Shaping a nanobody against a Rhodococcus anti-sigma factor antagonist

The site on this Rhodococcus anti-sigma factor antagonist poses a problem of mixed chemistry. Its helices and loops set hydrocarbon side chains beside hydroxyls and charges, so a binder must bury greasy surface while finding partners for the polar groups it covers. All structures and outcomes here come from computer modelling, with no experiment behind them.

Target sequence: MNRNHDTRSVEVTTARDGSVLIVSVRGDLDLDSTPMLTAALDRALSQTMPSAVIVDLTEVAFLSSTGMTALIDTHRRIGALAVVSNGPATTRPLMLVGLDEMLSLHADLDTALAAVSS

Starting nanobody, the current lead at the outset: EVQLVESGGGLVQPGGSLRLSCAASGFTLDDYFMSWVRQAPGKGLEWVSYILQGVDWTNYADSVKGRFTISRDNSKNTLYLQMNSLRAEDTASYYCARHDDSIDDPDVWGQGTLVTVSS

Backbone model:
Amino acid sequence: MNRNHDTRSVEVTTARDGSVLIVSVRGDLDLDSTPMLTAALDRALSQTMPSAVIVDLTEVAFLSSTGMTALIDTHRRIGALAVVSNGPATTRPLMLVGLDEMLSLHADLDTALAAVSS
Amino acid sequence: EVQLVESGGGLVQPGGSLRLSCAASGFTLDDYFMSWVRQAPGKGLEWVSYILQGVDWTNYADSVKGRFTISRDNSKNTLYLQMNSLRAEDTASYYCARHDDSIDDPDVWGQGTLVTVSS
């Protein structure tokens, strides 16, 4: 892990749009940083259960297998998960492991919101 | 010491079945993204199947979908590839591979096991 990054620079923010929880991630989702995402999800879900969750990966520079396992676990907890992914750093690994069929993938937040609100 | 040892290869007729095993030692198999990769004689490496760590999520190359099944048995720390409806084009050396958190770069390989599909 010598590129590892020295600072664990991931930023996870949450917001609600009606009953939809939007989780935005910036930086790398790897072995060291993915717990920040799962902790933010745990906190938000323990408050009020949303009707759907959107995980916005548009500012993610690296999506690891650990990060993808967390998306699968979230999908199994909620059932209504959409993912925003529009660059090669996130779309390519999702497609390689076949998560593009399981997860509702969208190129932008607006289409993800429309999909989970209907 | 981290090691992967494949077994179960051999000669099989078209339409037949084989189960490959990959015994892992020195690490917990379920903690890693794992794959099967094959190399046909004179050809490059071709991924066959992946299984994510910690979950039962799997994926397959189009050429083997519906015929091959990857699985793991955590009590034996062993990865499997069940190969059914085998065809001549499945003839290859089959390798078990462990990946670090990057899915593109295996960090541990087995020595491979040869599967020959021939009538």

Both chains are numbered sequentially, without an antibody numbering scheme.

1. D104I is predicted to bind much more weakly than the starting design. In the binder's CDR3, Asp104 forms a salt bridge with the target's Arg92, whereas isoleucine finds no lasting partner. Losing the charge pair probably explains the drop.

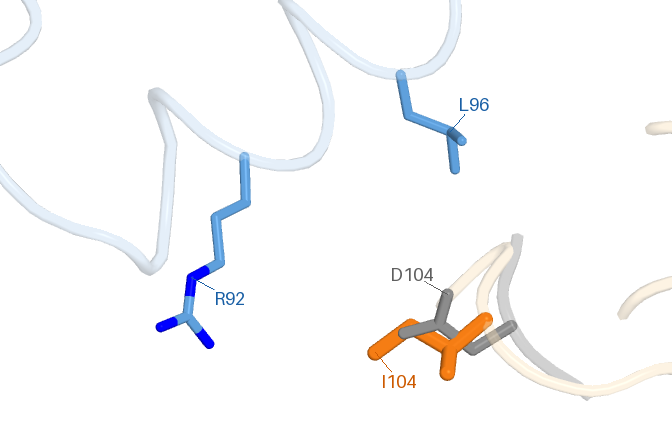
D104I near the target's Arg92 and Leu96, with the old side chain gray, the new one orange and target residues blue. Throughout, dashed lines are the polar contacts of just the one model drawn; some don't hold up in repeat predictions, and the text doesn't count them.

2. Y50L scores above the starting design and becomes the current lead. This CDR2 side chain trades contact with the target's Leu96 for Val97, a reasonable neighbor for leucine. The binder's Phe33 and Ile103 both give up some packing, however, so the contacts do not readily explain the gain.

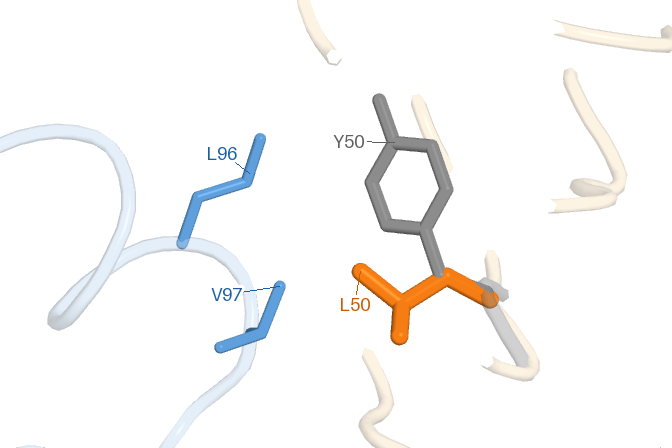
Y50L with the target's Leu96 and Val97.

3. L52I with D56R, both in CDR2, scores far below the current lead. Isoleucine settles against the target's Ile72 and Val97, which leucine only grazes, while Arg56 gives up aspartate's faint contact with the target's Arg76. The binder's Gln53 loses its hydrogen bonds to the target's Ser65 and Thr66. That may outweigh the added packing, but neither change can be blamed alone.

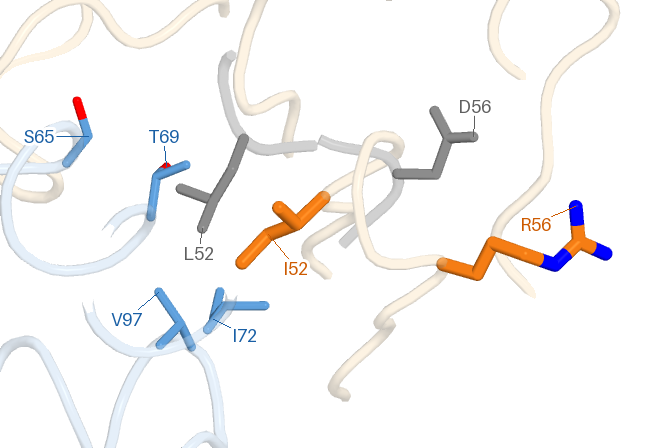
L52I and D56R with the target's Ser65, Thr69, Ile72 and Val97.

4. L52F with D101E is predicted to bind more tightly, and both changes pass into the current lead. The phenyl ring reaches the target's Ser65, Met68, Ile72, Val97 and Leu99, apparently filling a mostly hydrophobic hollow that leucine only skims. In CDR3, the longer Glu101 keeps hydrogen bonds to the target's Ser64 and Thr66 and adds contact with Phe62, while shedding some of aspartate's other bonds. The gain belongs to the pair.

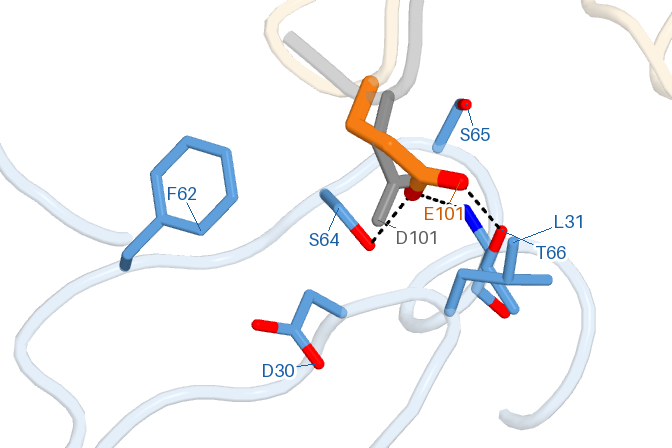
D101E with the target's Asp30, Leu31, Phe62, Ser64, Ser65 and Thr66.

5. Q53L scores far below the current lead. Gln53 in CDR2 hydrogen-bonds to the target's Ser65 and Thr66, and through its backbone to Thr69. Leucine, with no polar tip, makes no stable contact, and the neighboring Phe52 loses much of its packing. Glutamine seems to help seat the whole loop.

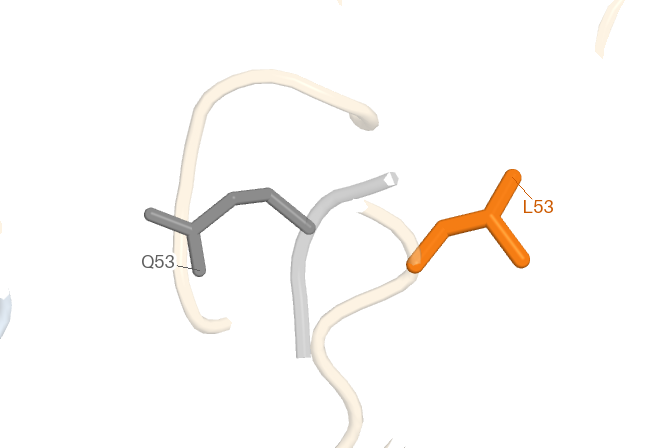
Q53L, with the old binder laid onto the new pose and no target residue near enough to draw.

6. With Q53E, predicted binding is much weaker. Glutamate has nearly glutamine's shape, but it is charged and its side chain cannot donate a hydrogen bond. It fails to hold the target's Ser65 and Thr66, and the binder's Phe52 slips off the target's Ser65 and Met68. The neutral amide evidently matters.

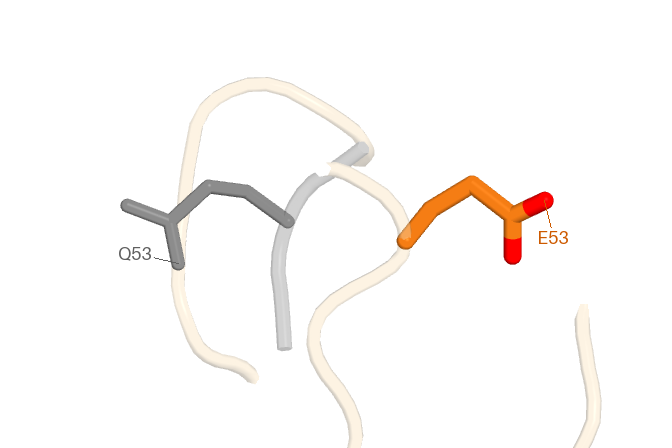
Q53E, with the old binder superposed on the new pose and no target residue within drawing range.

7. The mutant combining F52Y and D100L falls far below the current lead. Tyr52 leaves the target's Met68, Val97 and Leu99 and hydrogen-bonds to Asp73. In CDR3, Leu100 gains contact with the target's Leu31 and Thr66, but the binder's Gln53 loses its bonds to Ser65 and Thr66. The new contacts seem a poor exchange, though the changes are not separated here.

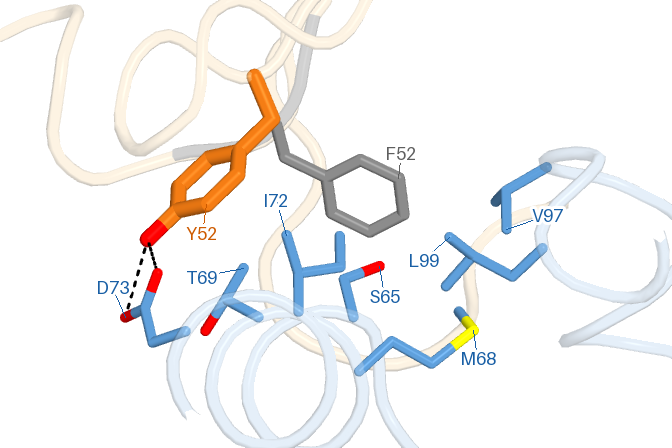
F52Y with the target's Ser65, Met68, Thr69, Ile72, Asp73, Val97 and Leu99.

8. L50Y with V55E is predicted to bind more weakly. The restored Tyr50 hydrogen-bonds to the target's backbone at Leu96 and Val97. In CDR2, Glu55 gains a salt bridge with the target's Arg76, but loses valine's contact with Ile72 and lies close to the like-charged Asp73. Repulsion may contribute, as may undoing the earlier gain at position 50.

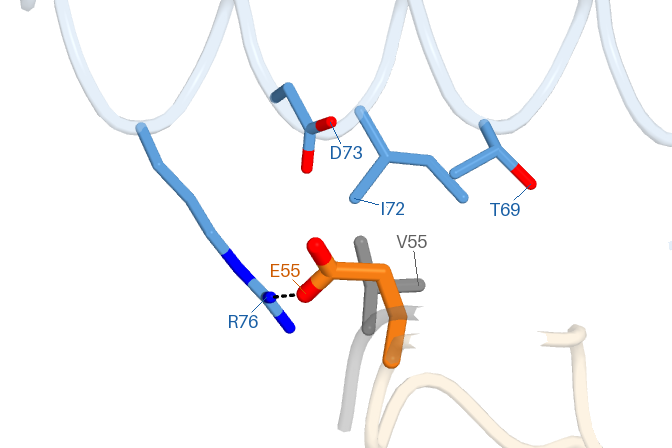
V55E with the target's Thr69, Ile72, Asp73 and Arg76.

9. F52K with E101T scores far below the current lead. The model cannot place this mutant reliably, so its contacts are unknown. Plausibly, lysine's charge is unwelcome in the hydrophobic hollow, and threonine is too short to replace glutamate at the target's Ser64 and Thr66.

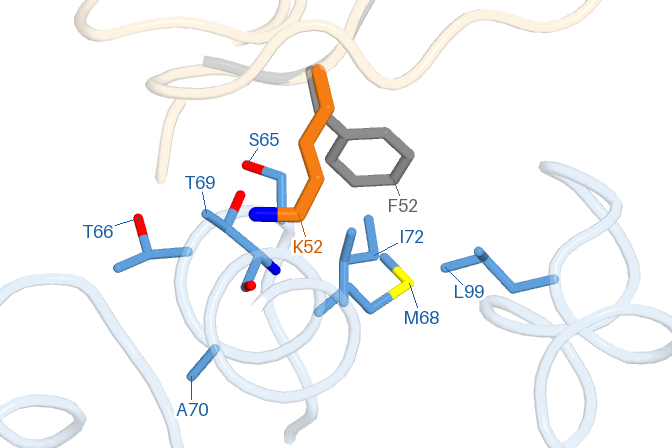
F52K laid onto the earlier design's pose, with the target's Ser65, Thr66, Met68, Thr69, Ala70, Ile72 and Leu99.

10. Q53N brings a large drop in predicted binding. Asparagine keeps the amide on a chain one carbon shorter and makes no lasting contact, while the binder's Phe52 parts from the target's Met68, Val97 and Leu99. Position 53 appears to need glutamine's reach as well as its chemistry.

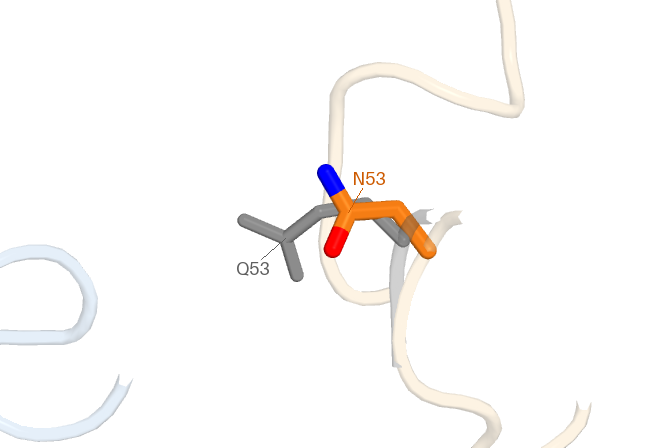
Q53N, with the old binder laid onto the new pose and no target residue close enough to show.

11. F52N scores below the current lead. The small, polar side chain merely brushes the target's Ile72 in place of the ring's broad contact, and the binder's Gln53 loses Ser65 and Thr66 on the target. Positions 52 and 53 seem to support each other.

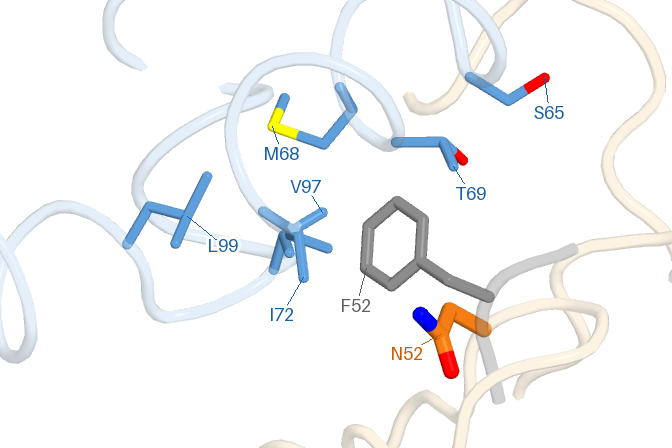
F52N with the target's Ser65, Met68, Thr69, Ile72, Val97 and Leu99.

12. F33P is predicted to bind far more weakly. Phe33 in CDR1 lies against the target's Ser65 and Val97, and proline keeps only Ser65. The binder's Phe52 also loses the target's Leu99. These losses look modest for such a drop, so proline's constraint on the backbone may add to the cost.

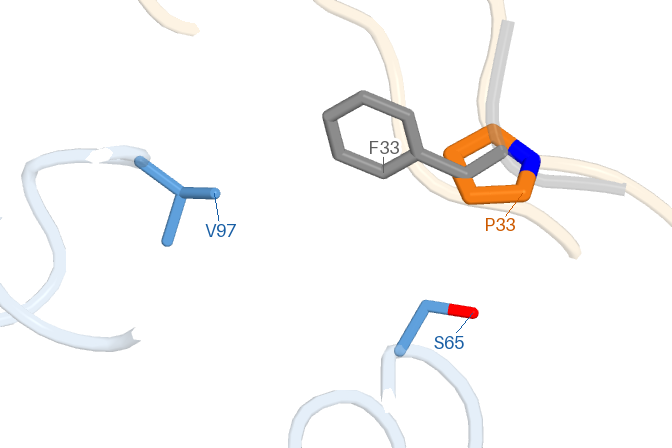
F33P with the target's Ser65 and Val97.

13. E101D with I103F scores below the current lead. Asp101 recovers its hydrogen bonds around the target's Ser65 but gives up Phe62. Further along CDR3, Phe103 keeps the target's Met68 and Pro93 and gains Val97, while losing Ser65 and Leu96. Either the shorter acid or the bulkier ring could be responsible.

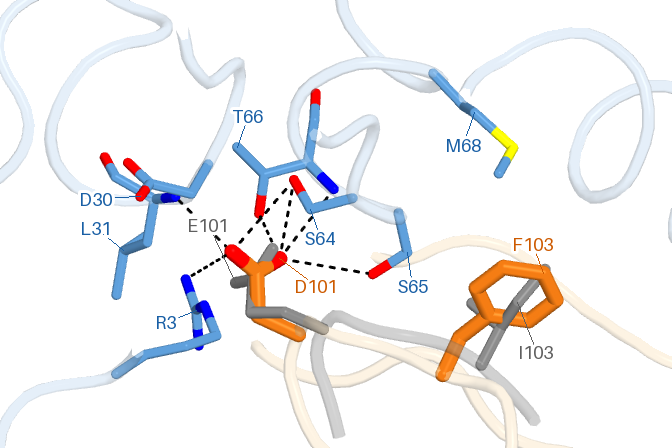
E101D and I103F with the target's Arg3, Asp30, Leu31, Ser64, Ser65, Thr66 and Met68.

14. F52Y on its own is predicted to bind much more weakly. The ring loses its hydrophobic contacts and only grazes the target's Thr69, and the binder's Gln53 again loses its hydrogen bonds. The added hydroxyl is enough to cause a large drop, presumably because the hollow offers it neither room nor a partner.

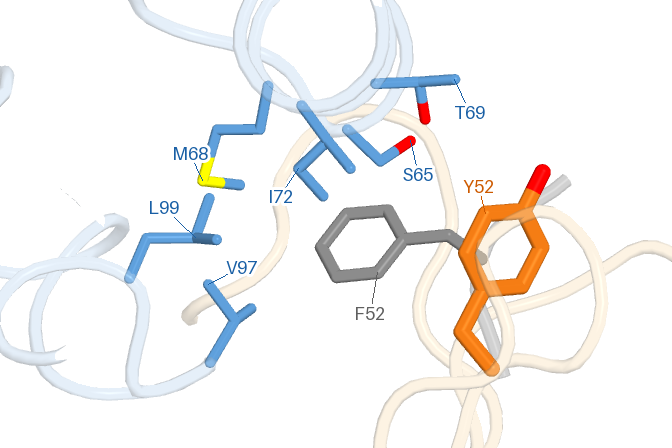
F52Y with the target's Ser65, Met68, Thr69, Ile72, Val97 and Leu99.

15. V55L with D104N lands below the current lead. Leu55 touches the target's Thr69 and Ile72 just as valine does, while neutral Asn104 forfeits the salt bridge to the target's Arg92. The lost charge is a likely cause, in keeping with D104I, though leucine may share the blame.

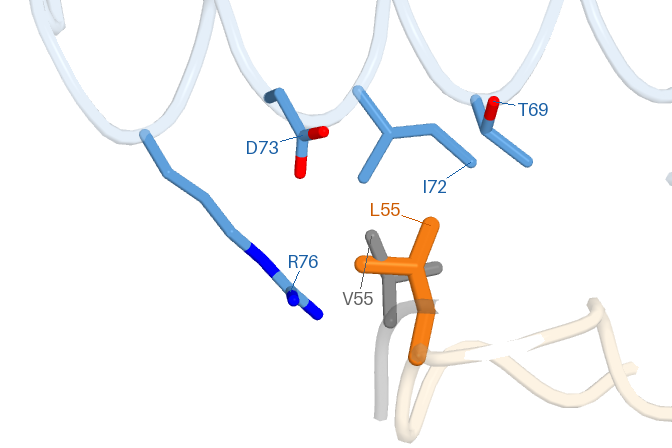
V55L with the target's Thr69, Ile72, Asp73 and Arg76.

16. For I103Y, the score is far below the current lead's. Tyrosine keeps the target's Met68, Pro93 and Leu96 and trades Ser65 for Val97. Nearby, the binder's Asp104 loses its salt bridge and Glu101 its bond to the backbone of the target's Thr66. The larger side chain probably pushes CDR3 out of position.

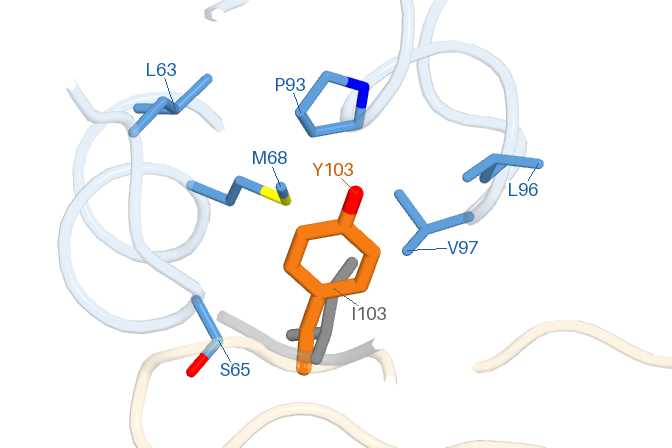
I103Y with the target's Leu63, Ser65, Met68, Pro93, Leu96 and Val97.

17. V55W is predicted to bind far more weakly. Tryptophan leaves the target's Thr69 and Ile72 to rest on Arg76, and the binder's Phe52 and Gln53 lose contacts around the target's Ser65 and Thr66. The indole seems too large for valine's place.

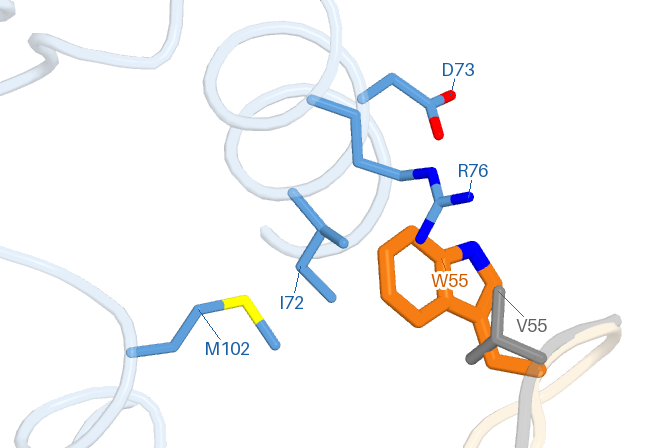
V55W, with the old binder laid onto the new pose, beside the target's Ile72, Asp73, Arg76 and Met102.

18. V55N with D100T scores above the current lead and replaces it. Asn55 keeps contact with the target's Ile72, hydrogen-bonds to Asp73 and the Thr69 backbone, and bonds to Arg76 through its own backbone. Thr100, like the aspartate before it, only brushes the target's Ser65. The contacts point to asparagine, a neutral group suited to this charged edge, but removing the charge at position 100 may also help.

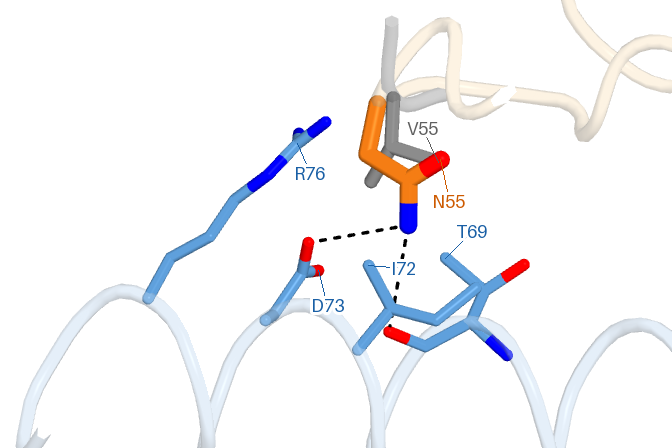
V55N with the target's Thr69, Ile72, Asp73 and Arg76.

The best design overall carries Y50L, L52F, V55N, D100T and D101E. It is predicted to bind far more tightly than the start, and its interface is modelled with confidence.

Final sequence: EVQLVESGGGLVQPGGSLRLSCAASGFTLDDYFMSWVRQAPGKGLEWVSLIFQGNDWTNYADSVKGRFTISRDNSKNTLYLQMNSLRAEDTASYYCARHTESIDDPDVWGQGTLVTVSS

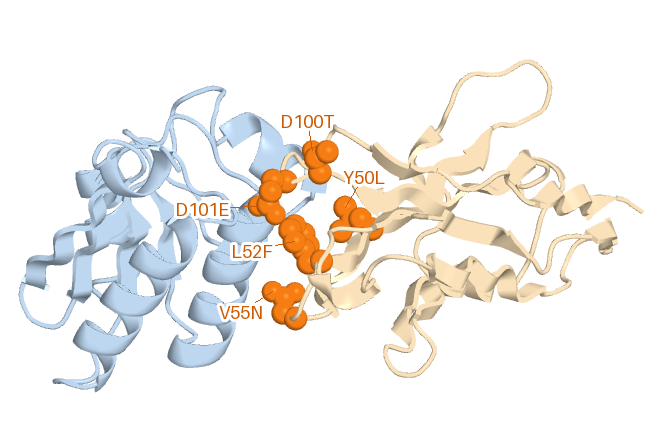
The final complex, with the target pale blue, the binder pale orange and the side chains that differ from the start as orange spheres.

The predictions favor a binder that covers the target's hydrophobic patch of Met68, Ile72, Val97 and Leu99 with closely fitted side chains. That means phenylalanine at binder position 52, supported by Phe33, Leu50 and Ile103, and by Trp57, which is never varied. Around the patch, they favor precise polar partners: Gln53 for the target's Ser65 and Thr66, an acid at 101 for Ser64 and Thr66, and Asn55 beside Asp73 and Arg76. Glu101, Asn55 and Thr100 each succeed only as part of a pair. Asp104 also seems worth keeping, although its salt bridge to the target's Arg92 is not among the final model's contacts.

The predictions disfavor polar or charged groups at binder position 52, every tested replacement for Gln53, proline at 33, large rings at 55 or 103, and loss of the charge at 104. Above all, they favor keeping Phe52 and Gln53 seated together, since new contacts elsewhere do not make up for dislodging them.